# Mutating a nanobody against an Actinomadura anti-sigma regulatory factor

The target is an anti-sigma regulatory factor (Ser/Thr protein kinase) from Actinomadura.

Target sequence: MITTPDCLLLSMLASKAAPGLARTLTRARLHKWDCAHISDDAFLIASELITNAVAATPGEEIRYQCSRDVAGVLIAVWDASTVSPQPRPLVELTLDTLDVSEEHWDDNGGRGLPIVTALAAECGYSSDPTGGKWVWARLKP

Starting nanobody, numbered sequentially rather than by an antibody scheme: QVQLQESGGGLVQPGGSLRLSCAASGSLFVAYSMGWYRQPPGKQREWVATINAFGDIKYADSVKGRFAISRDNAKNTVYLQMNDLKPEDTAVYYCNAESPPDESWGQGTQVTVSS

Modelled complex:
Amino acid sequence: MITTPDCLLLSMLASKAAPGLARTLTRARLHKWDCAHISDDAFLIASELITNAVAATPGEEIRYQCSRDVAGVLIAVWDASTVSPQPRPLVELTLDTLDVSEEHWDDNGGRGLPIVTALAAECGYSSDPTGGKWVWARLKP
Amino acid sequence: QVQLQESGGGLVQPGGSLRLSCAASGSLFVAYSMGWYRQPPGKQREWVATINAFGDIKYADSVKGRFAISRDNAKNTVYLQMNDLKPEDTAVYYCNAESPPDESWGQGTQVTVSS
């Protein structure tokens, strides 16, 4: 776990315990940053991103970042999978918004990226040069 | 927005060594994946090495065994130790910092390997 005044960065196993750990540490950070008013949105976003990373690489390492700067609060999750987070043009094209082609999208009560898109000021993903990918979301307090 | 400033470039004979430094601004350095890229004369920019926030390191095949990347989080600085330099290592070397969604580049420092 790496911590500075403006950044929390940790490595954890891809398990059902991962969202709870991230929530506890993120709550402490948001309170310290006087950003407690965005906690519900941040926790939903963190849970969705972590749940997707757990589904992509079960039992492997995942990495969680919660940081702040002038652009806001960033929540990001890394996993070793090279598969980009799913839903792009299909959601945009039709209101038949369920991506039935992705069976692991919402199997255990997860909610997928639409909830992240609805709550975040911006979101996206990028490859990591040392392998894997980050999926991230930014909140404005 | 992180700002990056490279230093340590210059002219060196084949077989020689140089150490590049890249000083970064800002409080988020510890979270950044730091890297070096280079642009040889008349060619496209190419990746050289990366060290991420967790200390994982990866090198391009062309420099593996000759170059060593490292970081000092207390100084917000990343280094590239270049040994056994060859004429084909001649390039402008750029420092790169990535923390999703942000990416920043330095202005570059010239390395010339010539006898």

All structures and binding outcomes here are computed predictions, not measurements.

## The CDR1 edge

With Leu28 to Asn and Ser33 to Ala, is predicted binding a gain, a loss or neutral against the starting design? A gain. Binder Leu28 lies against the target's acidic Asp6 and Asp69, whereas Asn hydrogen-bonds to the backbone of target Arg68. Binder Ala33 rests on target Pro129, which Ser only grazes, although hydrogen bonds from binder Ser27 and Ser99 disappear. A polar group near acids and a methyl against proline both make chemical sense, but their effects cannot be separated. This variant becomes the template, the design on which further mutations are made and judged.

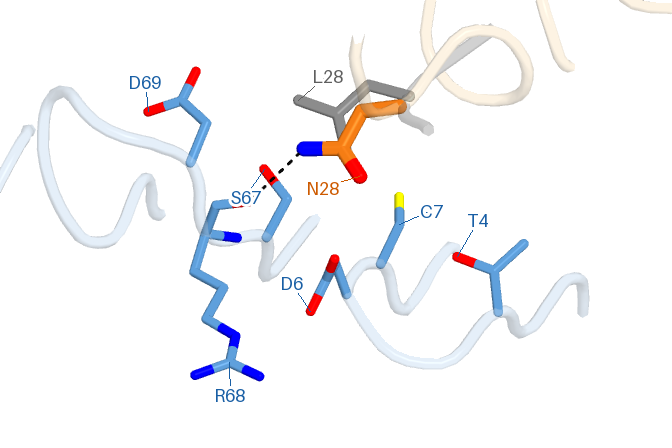
Leu28 to Asn near target Asp6, Arg68 and Asp69, with the old side chain gray, the new one orange and target residues blue. Dashes in these pictures mark polar contacts in a single prediction; the description keeps to bonds found in a majority of the models.

Would you expect the Asn28 to Asp version to bind better than the template? No, they are predicted to be on par. Asp trades the bond to target Arg68 for one to target Thr4 and sits near the like charge of target Asp6. Binder Ser99 regains its hydrogen bond to target Gln65, while binder Asn52 loses its own to target Thr130. These changes may roughly cancel, and Asn28 stays.

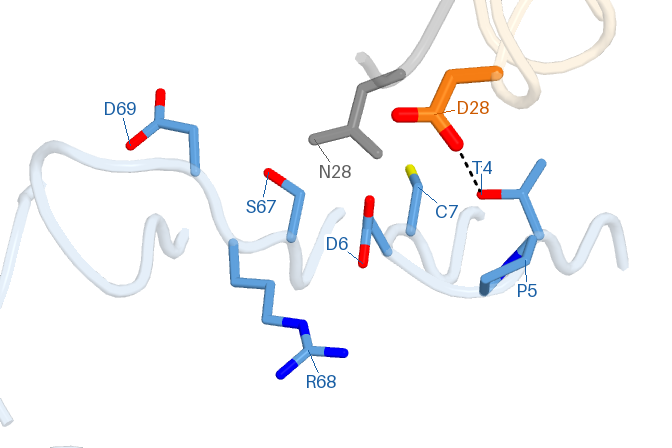
Asn28 to Asp, with target Thr4, Asp6 and Arg68.

## The CDR2 and CDR3 loops

Is the variant with Ala53 to Ser and Phe54 to Leu predicted to be the better binder? No, it is predicted to be far worse. In the template, Ala53 hardly reaches the target, while Phe54 nestles among target Leu9, Leu10, Arg63 and Trp134. The variant cannot be placed reliably, so blaming the lost ring is only an inference from the old contacts.

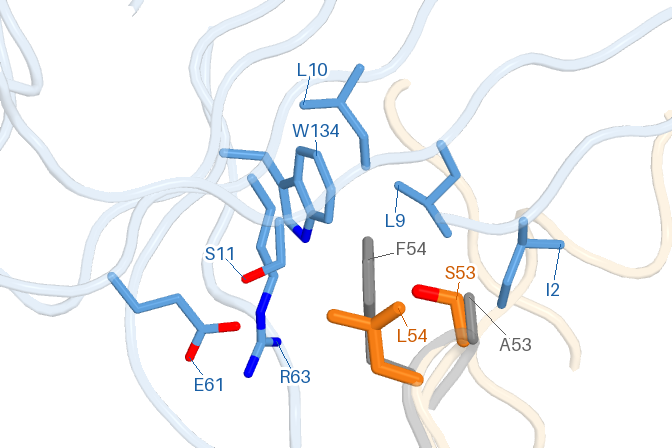
Phe54 to Leu and Ala53 to Ser, with target Ile2, Leu9, Arg63 and Trp134.

Do Phe54 to Lys and Pro101 to Leu make a gain, a loss or no difference in modelled binding? A large loss. Lys would bring a positive charge to a largely nonpolar patch beside target Arg63, and Leu replaces a proline lying against target Trp136 and Arg138. Either could hurt, and there is no dependable pose to inspect.

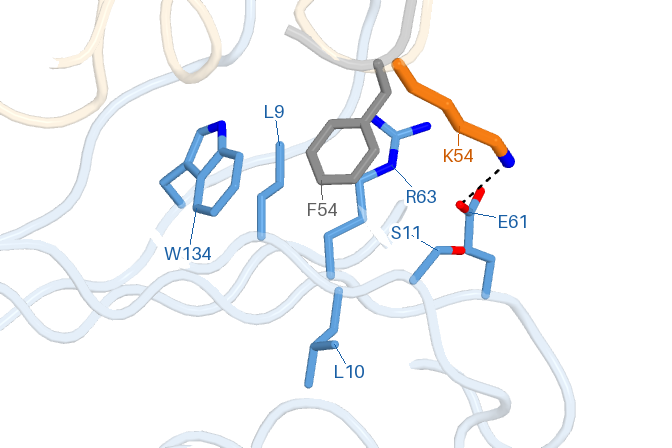
Phe54 to Lys, with target Leu9, Leu10, Arg63 and Trp134.

Could you check whether Asn52 to His with Pro100 to Leu improves on the template? It does not, and is predicted to bind far more poorly. Binder Asn52 hydrogen-bonds to target Thr130, and binder Pro100 sits against target Trp134 and Trp136. Larger side chains might disturb either site, but the variant's placement is too uncertain to tell.

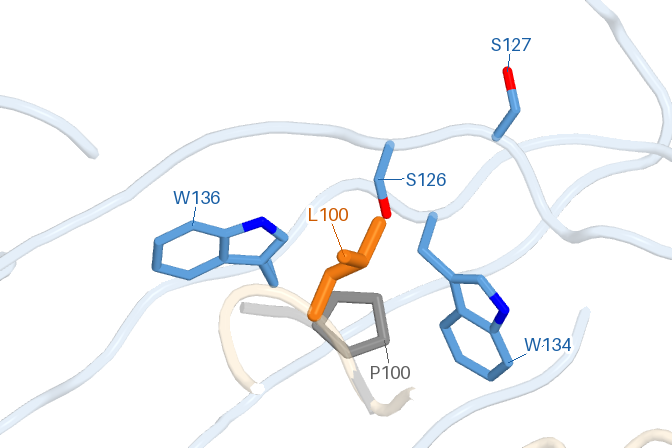
Pro100 to Leu, with the variant laid onto the template's pose beside target Ser126, Trp134 and Trp136.

## Around target Pro129 and the CDR1 edge

Is the variant with Thr50 to Leu and Glu98 to Gln the better binder in the prediction? Yes, it is predicted better. Binder Thr50 touches target Pro129 and Thr130, whereas Leu touches only the proline. Binder Gln98 also settles against that proline, which Glu scarcely reaches. A more hydrophobic side chain and a neutral amide may suit its nonpolar ring, though neither is tested alone. Both join the template.

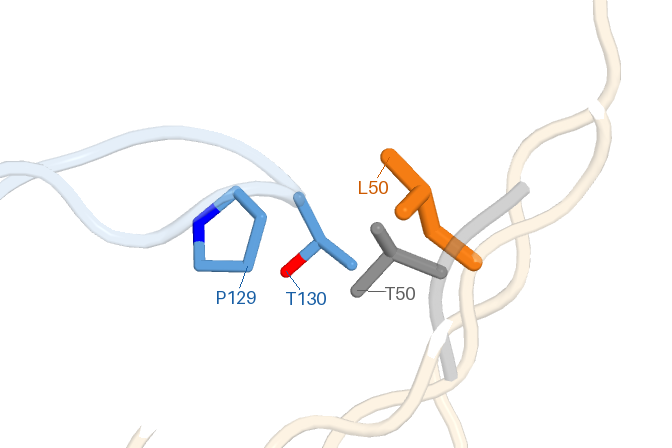
Thr50 to Leu, with target Pro129 and Thr130.

How would you class Asn28 to Leu with Gln98 to Glu for predicted binding: gain, loss or neutral? A large loss. Both mutations restore starting residues. Leu gives up the bond to target Arg68 and returns to target Asp6 and Asp69, while Glu loosens its contact with target Pro129. This supports keeping Asn28 and Gln98 without showing which matters more.

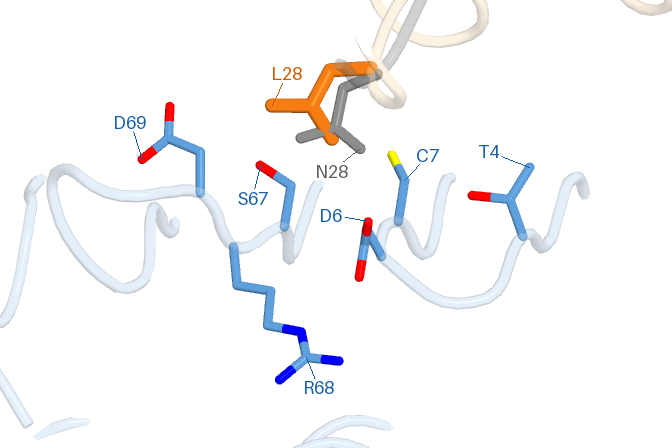
Asn28 to Leu, with target Asp6, Arg68 and Asp69.

## CDR2 and its neighbors

Would you expect the Phe54 to Ala version to outperform the template? No, it is a far poorer binder in the model. Phe spans target Leu9, Arg63 and Trp134, while Ala merely brushes the arginine. Binder Ala31 also loses touch with target Leu9. This single mutation ties the loss to position 54, probably because a methyl cannot cover the patch.

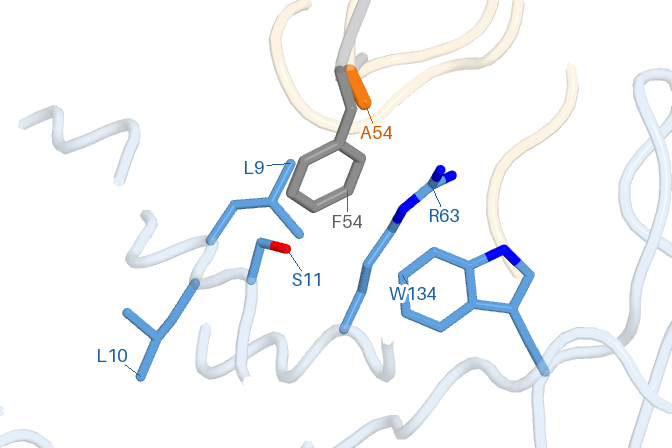
Phe54 to Ala, with target Leu9, Arg63 and Trp134.

Is the variant with Asn52 to Asp and Lys58 to Gln predicted to bind better? No, it is predicted worse. Binder Asp52 forms a salt bridge with target Arg63 in place of the hydrogen bond to target Thr130, and binder Gln58 largely gives up lysine's contact with that threonine. Binder Ala33 leaves target Pro129, and binder Phe54 leaves target Trp134. The new charge pair and some added packing apparently fail to repay these losses.

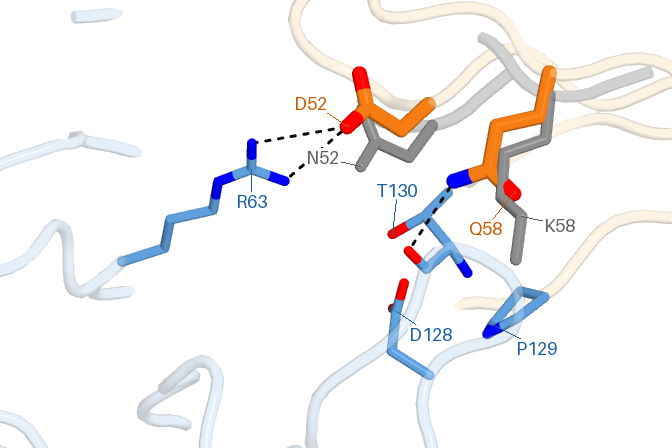
Asn52 to Asp and Lys58 to Gln, with target Arg63, Pro129 and Thr130.

Is Asp56 to Ser with Pro101 to Asn a gain, a loss or neutral for computed binding? Neutral. Ser forfeits the salt bridge to target Arg63. Asn keeps the contact with target Trp136 and adds target Leu74, while binder Pro100 reaches target Gln65 and Ala76. Either the bridge contributes little or the CDR3 contacts compensate. The template is unchanged.

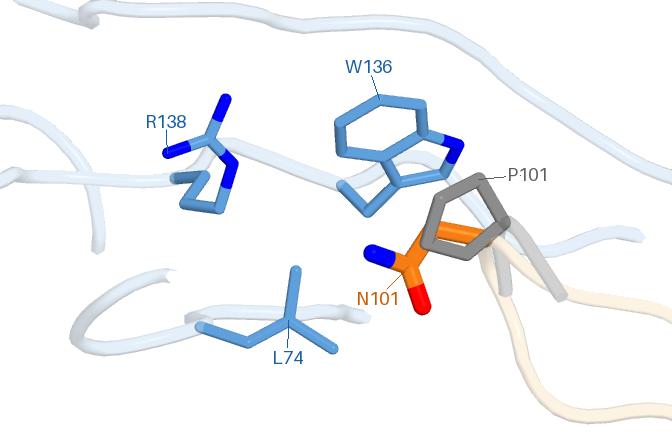
Pro101 to Asn, with target Leu74, Trp136 and Arg138.

Can you tell whether Leu50 to Met with Phe54 to Tyr beats the template? It does not, as it is modelled to bind more poorly. Met still meets target Pro129, and Tyr keeps target Leu9, Arg63 and Trp134. Only binder Ala31's contact with target Leu9 is lost, so the contacts do little to explain the result.

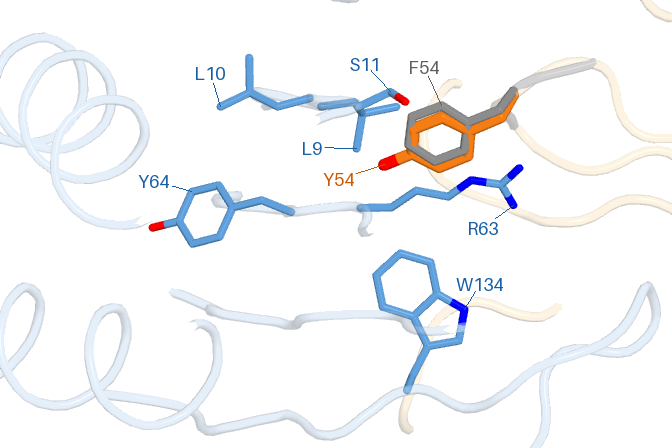
Phe54 to Tyr, with target Leu9, Arg63 and Trp134.

Is the variant with Ala33 to Leu and Asp56 to Pro predicted to be the better binder? No, it is predicted worse. Leu reaches target Thr130 as well as Pro129, but Pro loses the salt bridge to target Arg63 and finds no stable partner. Binder Asn28 also switches from target Arg68 to Thr4. Extra bulk may displace CDR1, or proline may strain CDR2.

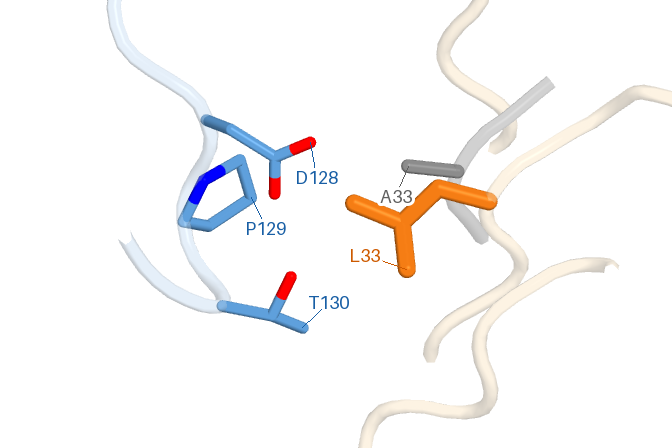
Ala33 to Leu, with target Asp128, Pro129 and Thr130.

## Around target Leu9, Trp134 and Trp136

Do Ala31 to Gly and Pro100 to Leu give a gain, a loss or no change in predicted binding? A loss. Gly removes the methyl resting on target Leu9. Leu keeps target Trp134 and Trp136, and adds target Leu74 and a backbone hydrogen bond to target Arg138. Those added contacts do not explain a loss, but both mutations free the backbone, which may make the loops costlier to order.

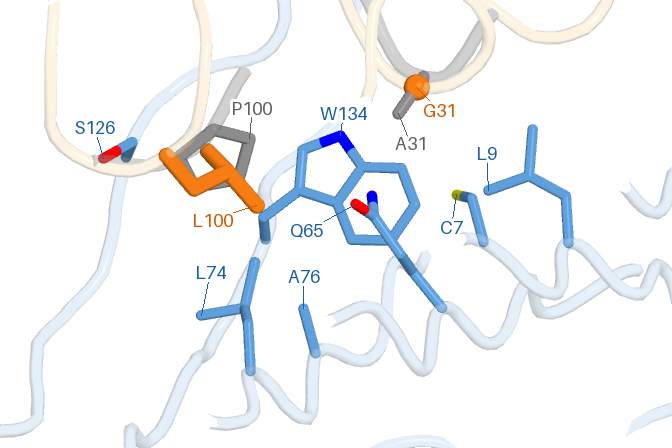
Pro100 to Leu and Ala31 to Gly, with target Leu9, Gln65, Leu74 and Trp134.

Would you judge Phe54 to Leu, on its own, a better binder than the template? No, it is predicted to be far poorer. Leu retains target Leu9 and Arg63 and picks up target Ile2, but no longer reaches target Trp134. Hydrophobicity alone seems insufficient here, which suggests that the broad, flat ring matters.

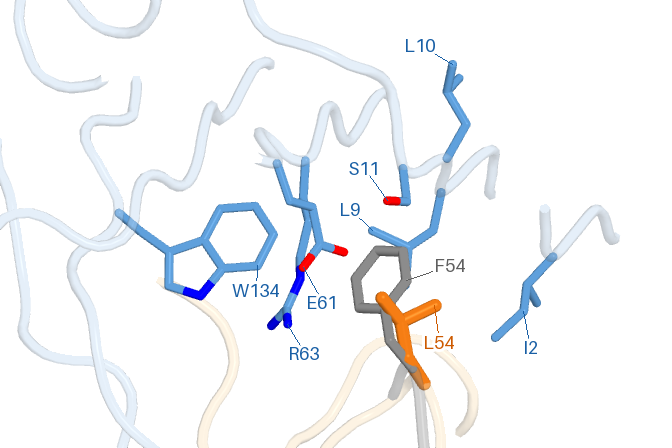
Phe54 to Leu, with target Ile2, Leu9, Arg63 and Trp134.

Is the Pro101 to Ala variant predicted to be the better binder? Yes, it is predicted better. Ala lies against target Trp136 just as Pro does, and the new contacts appear elsewhere. Binder Gln98 packs against target Arg88, binder Ser99 makes a backbone hydrogen bond with that arginine, and binder Lys58 bonds to the backbone of target Thr130. A small residue without proline's constraint may let CDR3 settle more favorably. Ala101 enters the template.

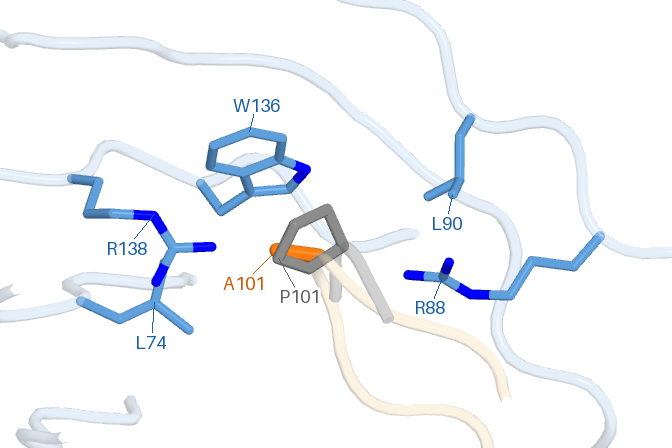
Pro101 to Ala, with target Arg88, Trp136 and Arg138.

Does Phe54 to Tyr with Ala101 to Val count as a gain, a loss or neutral in modelled binding? Neutral. Tyr keeps target Leu9, Arg63 and Trp134 but loses target Leu10. Val adds target Leu74 alongside Trp136, while binder Gln98 and Ser99 lose their new contacts with target Arg88. Another aromatic ring thus seems tolerable, at least in this pairing. Neither mutation is kept.

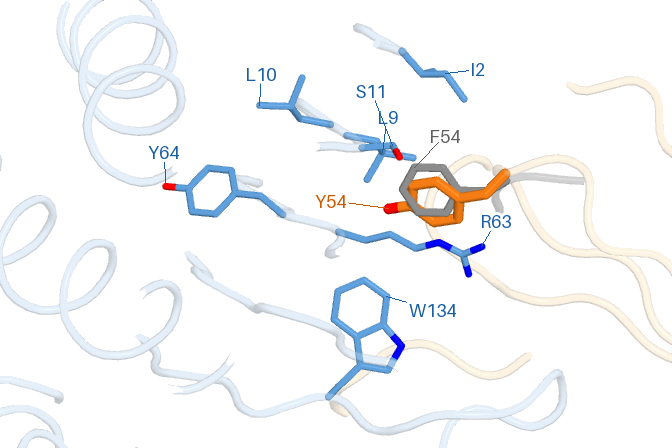
Phe54 to Tyr, with target Leu9, Leu10, Arg63 and Trp134.

Could you check whether Ser27 to Asn with Phe54 to Ile improves on the template? It does not, and is predicted to bind far more poorly. Asn makes fuller contact with target Asp69 than Ser does, but Ile retains only target Arg63 from the ring's partners. Several CDR3 contacts with target Arg88 also vanish. Given the single mutations at position 54, the missing ring is the likelier cause.

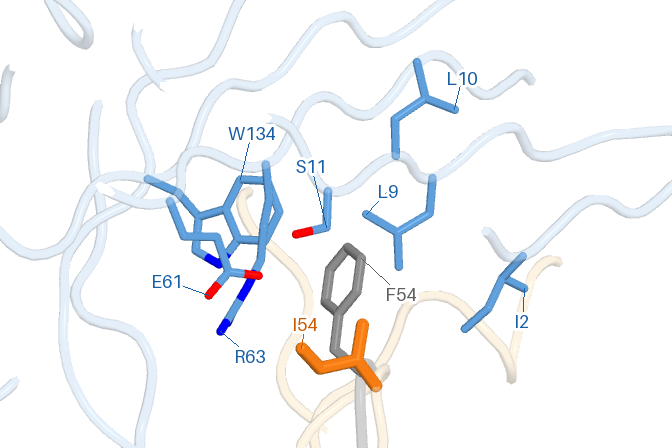
Phe54 to Ile, with target Leu9, Leu10, Arg63 and Trp134.

## The whole interface

The best design carries Leu28 to Asn, Ser33 to Ala, Thr50 to Leu, Glu98 to Gln and Pro101 to Ala. It is predicted to bind far better than the start, with a confidently modelled interface.

Final sequence: QVQLQESGGGLVQPGGSLRLSCAASGSNFVAYAMGWYRQPPGKQREWVALINAFGDIKYADSVKGRFAISRDNAKNTVYLQMNDLKPEDTAVYYCNAQSPADESWGQGTQVTVSS

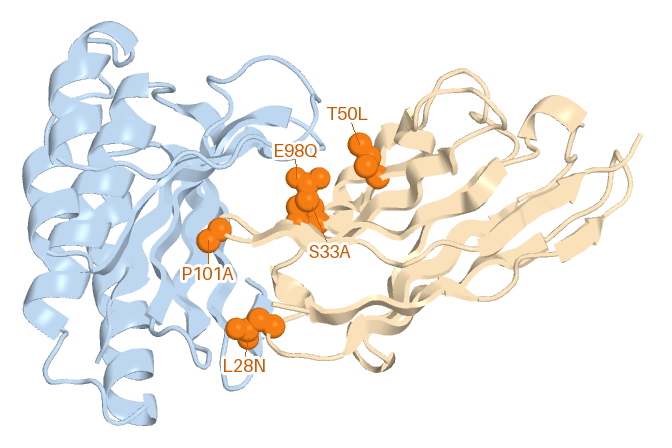
The final complex, with the target pale blue, the binder pale orange and side chains that differ from the start as orange spheres.

The predictions most clearly favor an aromatic ring at binder position 54, preferably Phe, against target Leu9, Leu10, Arg63 and Trp134. Around target Pro129 they favor the binder's uncharged Ala33, Leu50 and Gln98, with binder Asn52 and Lys58 hydrogen-bonding to target Thr130. At binder position 28 they lean toward a polar side chain. Most of these preferences outside position 54 rest on paired mutations.

In CDR3, the favored arrangement has binder Pro100 against target Trp134 and Trp136, a small Ala at 101, and backbone hydrogen bonds to target Arg88. Binder Asp56 pairs with target Arg63, though that bridge appears replaceable.

The predictions argue against small or aliphatic residues at binder position 54. Less directly, they also disfavor Lys there, Leu at 100, replacing Asn52, and combining bulk at 33 with proline at 56.